Client: How does a small helical binder hold a site made largely of hydrophobic helix surfaces, with charged side chains and strand backbone along its edge? My target is a LytTr DNA-binding domain-containing protein from an unclassified Butyrivibrio.

Target: MKLFSVQPLDFLVKPIRTENLTRALKRGFEIIGDSSDYFIYKTGRDNTTISCKDILYLSSDKRIINIVCRDETIEYYGKLADELKKLPDYFLQVHTSYVINMNAIKRSNGDSVIMNNEKEINISRKYADAFRKNVFLRMKKMCVL

Starting design, a 68-residue minibinder: NSSDRIDELMDEFFKIFNEIINIMKRIAKIIKKEGGNEKLMRLFIELFYLFVKLFESFIDEIEEELSQ

Modelled complex:
């Protein structure tokens, strides 16, 4: 058997129990972030929606919230703590002024995260233990079929 | 030291996570656009199982570090 001469596709093609196929597909699509989660924010009297999958992070400066996406930044009046309550559990506060989408992290070095748009966000000491804990819990959640 | 090792493991996690996820997204796009065939659906599932196996190894290493 020549494992080193086997193409990745050939090596990966092994029997999969049929009773698990549907669940494995659903889990795979969940992991790649193909979800319908939406975030609602208020500008004046208007409610506006945005898909959570498009959000990299939220930032705050005084009472101004920025929703940062890959191609746009949305600015509105609000409090970061109130906005976090409305977000799915894969959004974490890592700094008094930053809430990040864990699905949008490119790298982490323990003191900061680099987001998928190359923005570096410092993890403040107050949030560091919660950050490590939540990443670890998310790793465990991803491994459950 | 345990804290530094856990941070290294988490950094490796994010690197591998992004690589596998990007490949799975490309396959998912083909499945949605053209309809899945058995080979593509099996490849997607095999990549998901590879993902699970790799991350179980990371979880085990992190748990070992935390137990010290």

Consultant: Its two helices must cover the nonpolar surface while accommodating those polar groups. All structures and binding effects here are computed, not measured in a laboratory.

Client: What about the substitution F14W? In the binder's first helix, F14 rests against target I105, S108 and V135.

Consultant: The variant is inferior by the score, with no reliable binding pose. Tryptophan may be too bulky for this spot between strand and helix.

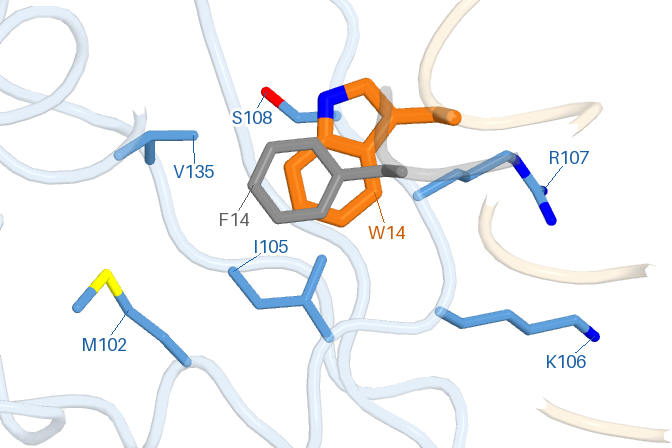
F14W near target I105, S108 and V135, with the old side chain gray, the new one orange and target residues blue. Here and below, any dashes link polar atoms that lie close in one sampled model; the text follows the consensus of the predictions, so the two can differ.

Client: And I62L with E63R, in the second helix? Both original residues touch target F136; I62 also meets M139, and E63 forms a salt bridge with K140.

Consultant: The pair is predicted to diminish binding, and its placement is uncertain. Arginine would put a positive charge beside target K140, though the leucine could also contribute.

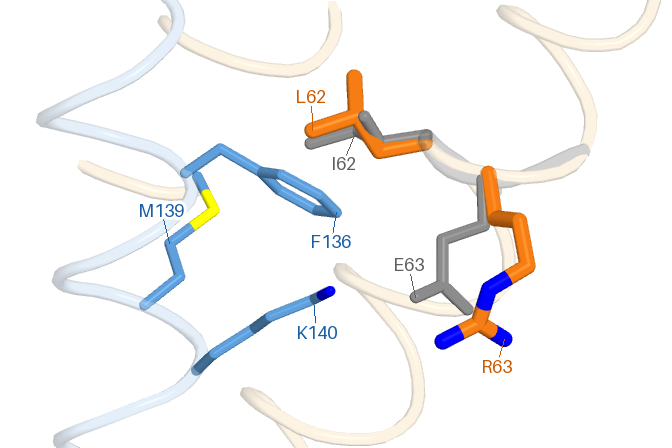
I62L and E63R overlaid on the earlier pose, beside target F136, M139 and K140.

Client: What does I21A do? This first-helix isoleucine lies against target I31 and I32.

Consultant: It is expected to enhance affinity, and this variant becomes the working design. Alanine only grazes target I32, but binder F17 gains target I31, and binder D11 gains a backbone hydrogen bond with target S108. Despite some lost second-helix contacts, a smaller residue probably lets the first helix settle better.

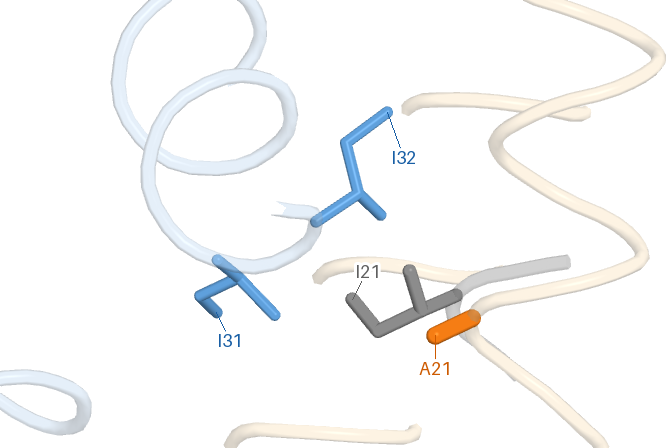
I21A beside target I31 and I32.

Client: How about D7Y with F51V? Binder D7 pairs with target R132 near N109, G110 and D111, while F51 touches target I31.

Consultant: Predicted binding falls sharply, and no dependable pose emerges. Losing the salt bridge, the aromatic packing or both could explain it.

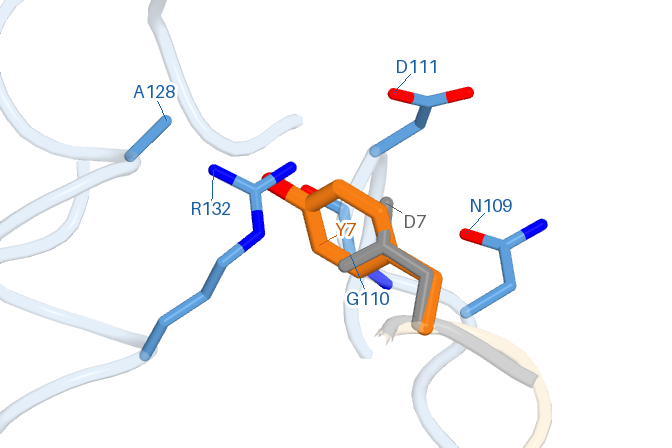
D7Y overlaid on the earlier pose, near target N109, G110, D111 and R132.

Client: And E63P alone, replacing the glutamate that meets target F136 and K140?

Consultant: It is inferior by the score. Proline makes no lasting target contact, and the pose shifts: binder I6 and L9 reach target F136, while binder D11 loses its hydrogen bond to target S108. The missing salt bridge or a disturbed helix end may be responsible.

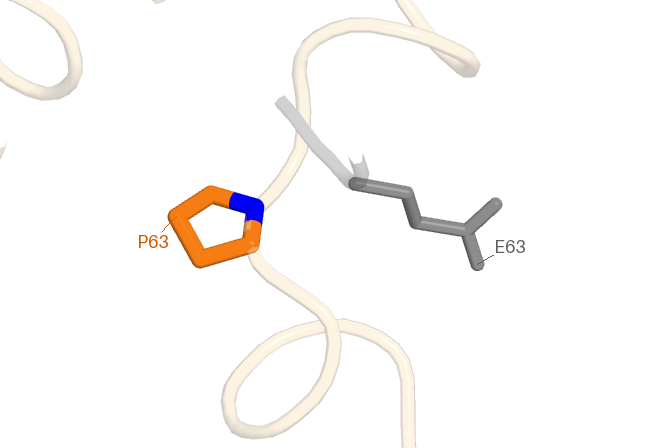
E63P, with the old binder overlaid on the new pose and no target residue near enough to draw.

Client: What of M10A with K25M? Binder M10 lies against target F131, R132 and V135, and K25 against target I32.

Consultant: Together they are expected to reduce affinity greatly, leaving the pose unresolved. Alanine would probably leave a gap where methionine reaches, but K25M may matter too.

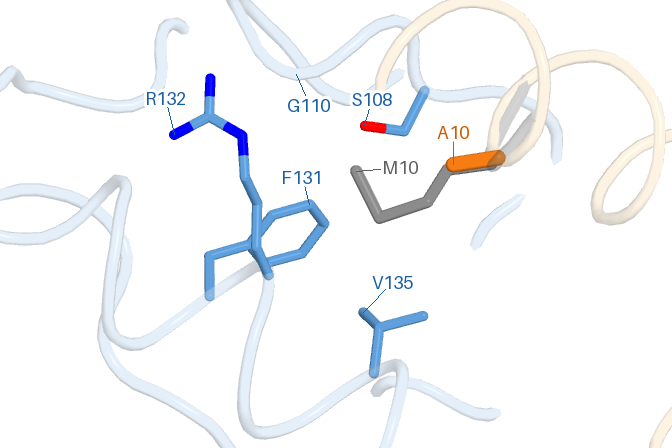
M10A overlaid on the earlier pose, near target F131, R132 and V135.

Client: Consider I59V with I62W. Both isoleucines touch target F136 and M139, and I59 also reaches K140.

Consultant: This variant is predicted to boost binding and takes over as the working design. Valine keeps those partners, while tryptophan extends to target R132 and V135 as well. The broad ring plausibly covers more of this helix, though the two substitutions cannot be credited separately.

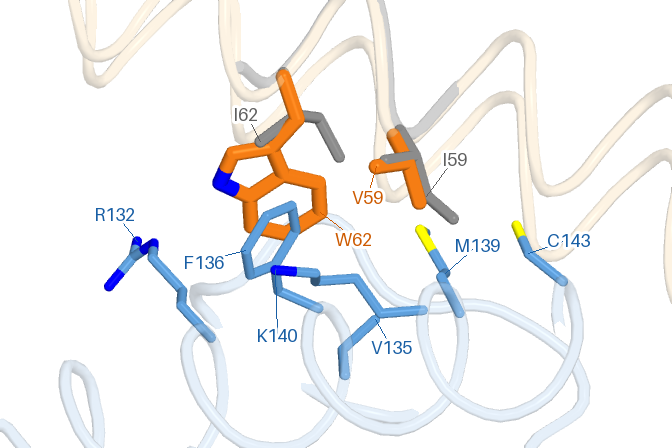
I59V and I62W near target R132, V135, F136, M139 and K140, with the old binder overlaid on the new pose.

Client: What about M10I with A21L? Binder M10 now meets target S108, F131, R132 and V135; A21 just brushes target I32.

Consultant: The result is far inferior by the score. Isoleucine loses target F131 and V135, while leucine touches target I31 and I32. The branched isoleucine seems to lack methionine's reach, and leucine may bring back crowding.

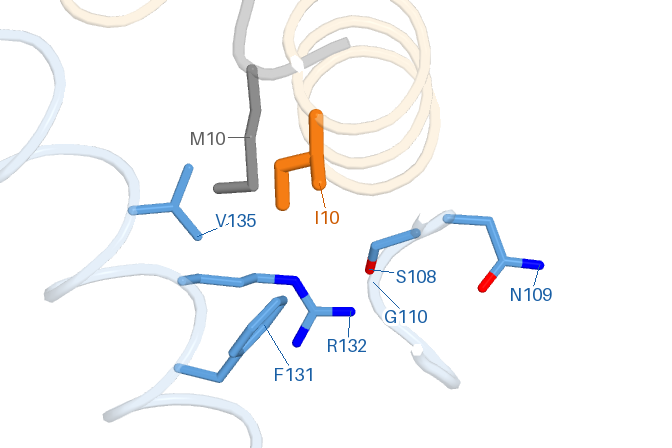
M10I near target S108, F131, R132 and V135.

Client: And L50P with V52T, in the second helix? L50 has no consistent target partner, and V52 touches target L145.

Consultant: The pair is expected to enhance affinity, so both enter the working design. Threonine meets target C143, proline stays off the target, and binder F13 gains target M142 amid other small rearrangements. Proline usually strains a helix, and the contacts do not clearly explain the gain.

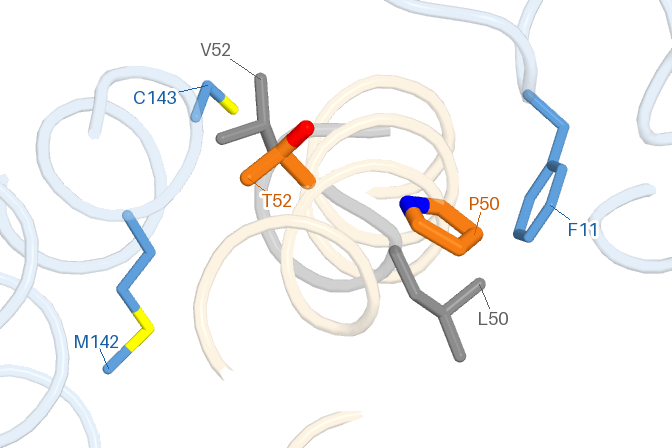
V52T and L50P near target M142 and C143, with the old binder overlaid on the new pose.

Client: How does F48Y with F55V fare? Binder F48 lies against target G28, I31, I32 and L145, and F55 against target M142.

Consultant: It is predicted to diminish binding severely, with no trustworthy pose. Tyrosine would bring a hydroxyl into nonpolar surroundings, and valine would offer less surface; either could hurt.

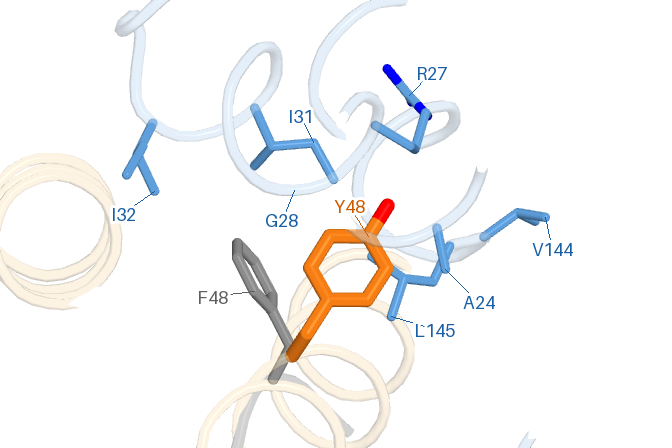
F48Y overlaid on the earlier pose, near target A24, G28, I31, I32 and L145.

Client: Suppose F48Y comes with F17H instead? Binder F17 touches target I31 and M142.

Consultant: Expected affinity again drops steeply, and the pose is uncertain. Both substitutions add polarity to hydrophobic contacts. The shared tyrosine is suspect, but neither variant isolates it.

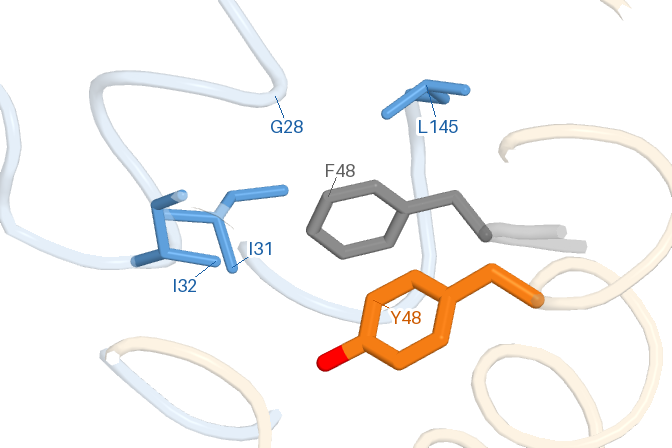
F48Y overlaid on the earlier pose, beside target G28, I31, I32 and L145.

Client: What about F13M? That first-helix ring sits against target M139 and M142.

Consultant: This single substitution is far inferior by the score and yields no reliable pose. Methionines often pack well against aromatic rings, so hydrophobicity alone is probably insufficient here.

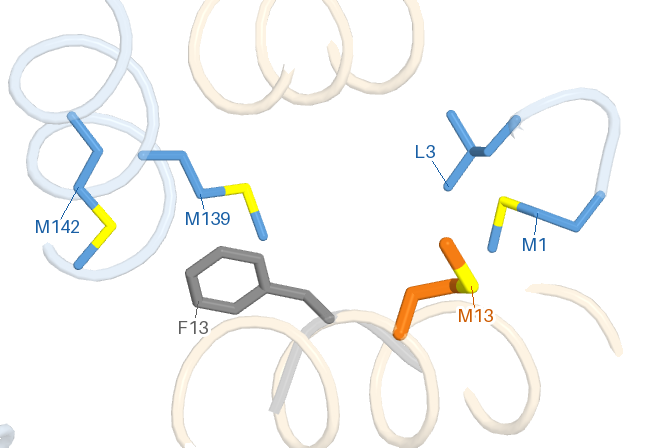
F13M overlaid on the earlier pose, near target M139 and M142.

Client: And E12Q with M24F? Binder E12 has no regular target contact, and M24 touches target I32.

Consultant: Predicted binding is essentially unchanged, and the working design stays. Glutamine remains off the target, phenylalanine still meets target I32, and binder Y49 loses target V13. The ring appears tolerated without adding anything.

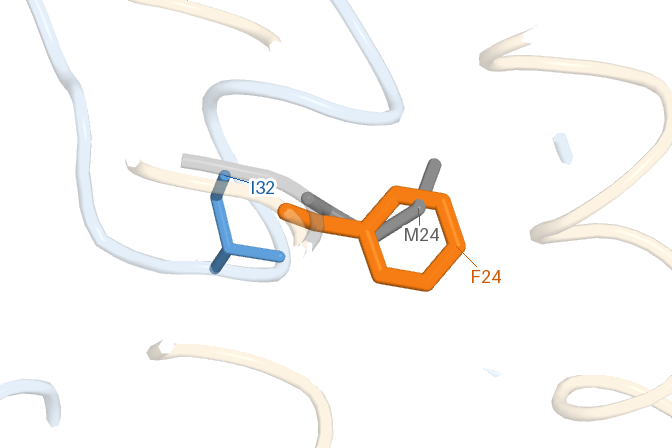
M24F beside target I32.

Client: What does A21L do alone? The alanine now rests on target I32.

Consultant: It is expected to reduce affinity. Leucine keeps that contact, but binder M24 loses target I32, and binder I31 loses target L25. As with the original isoleucine, extra bulk may hold the helix away.

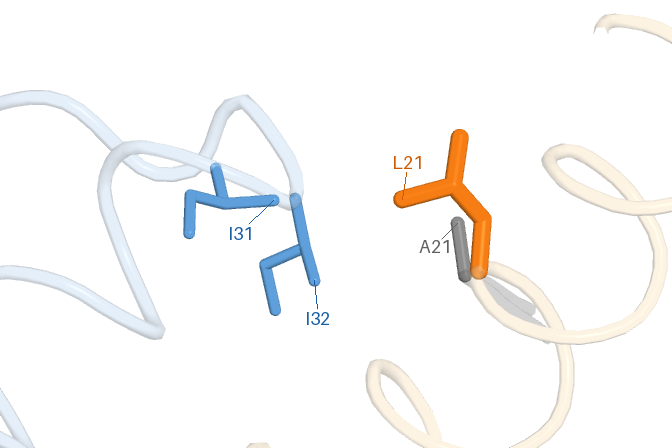
A21L beside target I31 and I32.

Client: How about E12T with I45F? Binder E12 is off the interface, while I45, in the second helix, meets target L21, A24 and L25.

Consultant: The variant is inferior by the score. Phenylalanine adds target I16 and L145, yet binder F48 loses target I32 and binder M10 loses target S108. The ring may unsettle packing elsewhere, or threonine, still without a target partner, may weaken the helix.

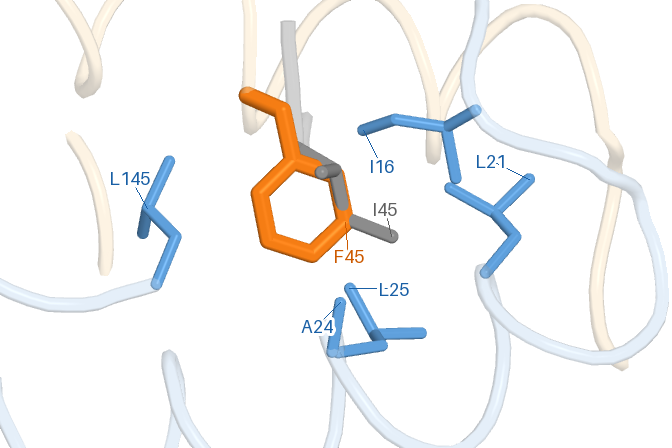
I45F among target I16, L21, A24, L25 and L145.

Client: And F14M with K53Y? Binder F14 touches target I105, R107, S108 and V135; binder K53 has no stable partner on the target.

Consultant: A large loss of binding is predicted, without a credible pose. Given the tryptophan result, this spot may need phenylalanine's particular size and shape, although K53Y clouds the comparison.

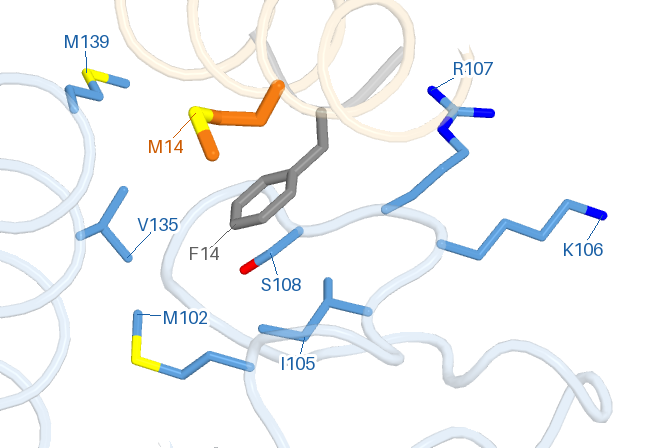
F14M overlaid on the earlier pose, near target I105, R107, S108 and V135.

Client: What of M10F with F13I? Binder M10 meets target S108, F131, R132 and V135, and F13 meets target M139 and M142.

Consultant: They are expected to reduce affinity markedly, and no clear pose remains. Removing the ring at 13 could suffice, as F13M suggests, and a rigid ring at 10 may fit less well than flexible methionine.

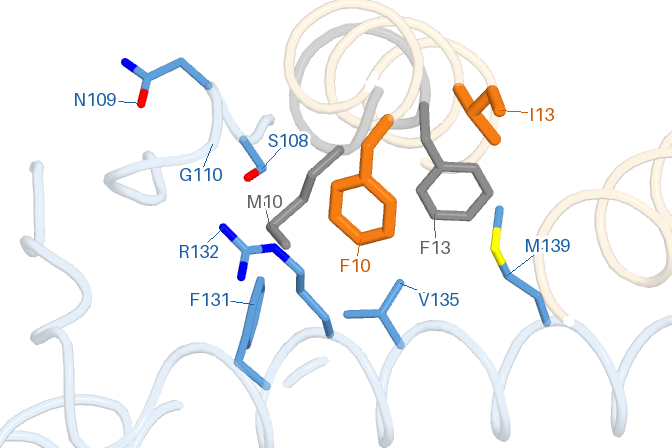
M10F and F13I near target S108, F131, R132, V135 and M139.

Client: And R5I with I45V? Binder R5 makes no steady contact with the target, while I45 lies against target L21, A24 and L25.

Consultant: This variant is far inferior by the score, and its placement is unreliable. Valine may underfill a patch that phenylalanine perhaps crowds, but R5I could also affect the binder itself.

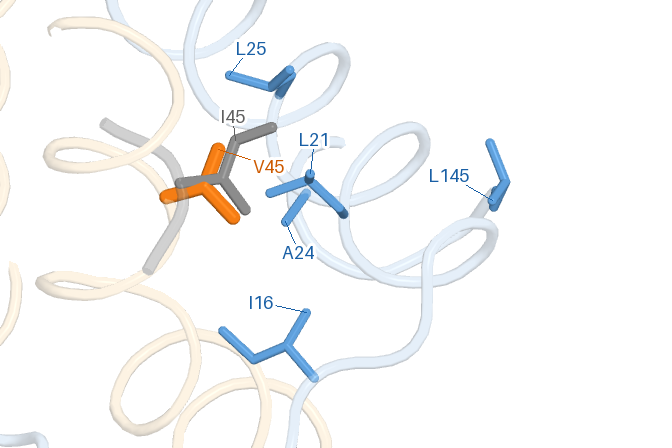
I45V near target L21, A24 and L25.

Client: What about N18F with V59I? Binder N18 hydrogen-bonds to the backbone of target I105 and K106, and V59 touches target F136, M139 and K140.

Consultant: The pair is predicted to diminish binding greatly, with no convincing pose. Phenylalanine cannot make those hydrogen bonds, the likelier cause since earlier designs accommodate isoleucine at 59. Crowding beside binder W62 remains possible.

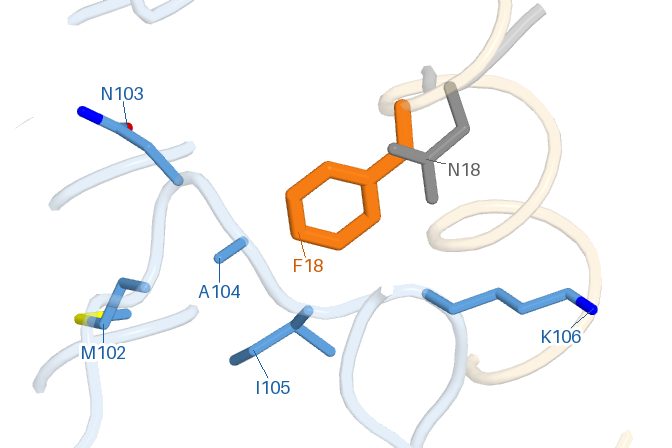
N18F overlaid on the earlier pose, beside target I105 and K106.

Client: Which design comes out best overall?

Consultant: The working design carrying I21A, L50P, V52T, I59V and I62W. It is far superior to the start by the score, and its interface is predicted with confidence.

Final design: NSSDRIDELMDEFFKIFNEIANIMKRIAKIIKKEGGNEKLMRLFIELFYPFTKLFESFVDEWEEELSQ

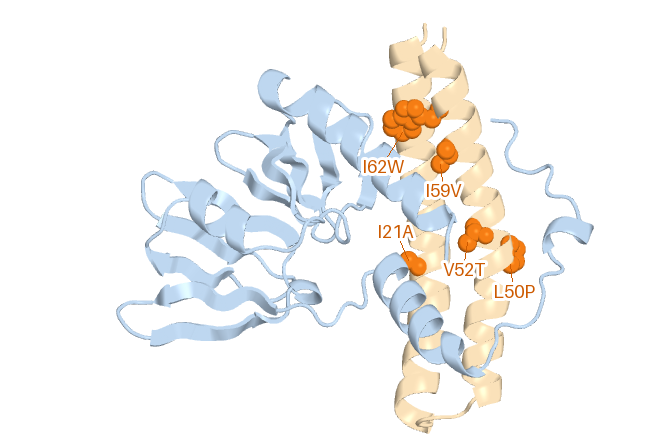
The final complex, with the target pale blue, the binder pale orange and side chains that differ from the start as orange spheres.

Client: So what does this target want from a binder?

Consultant: The predictions favor closely fitted hydrophobic side chains. The clearest evidence supports binder F13 against target M139 and M142, binder F14 between target I105 and V135, and a small alanine at 21 facing target I32.

Paired substitutions suggest, less directly, keeping binder M10 for its reach to target F131 and V135, I45 against target L21 and L25, and phenylalanines at 17, 48, 51 and 55. They also favor binder V59 and W62 together over target F136 and M139. P50 and T52 are favored as a pair, without a clear reason.

At the polar edge, the preferred design pairs binder D7, D11 and E63 with target R132, R107 and K140, respectively, and binder N18 with the target's backbone. The predictions argue against removing such partners, adding polar groups to the hydrophobic contacts, enlarging position 21, or assuming that a residue touching more of the target makes a better design.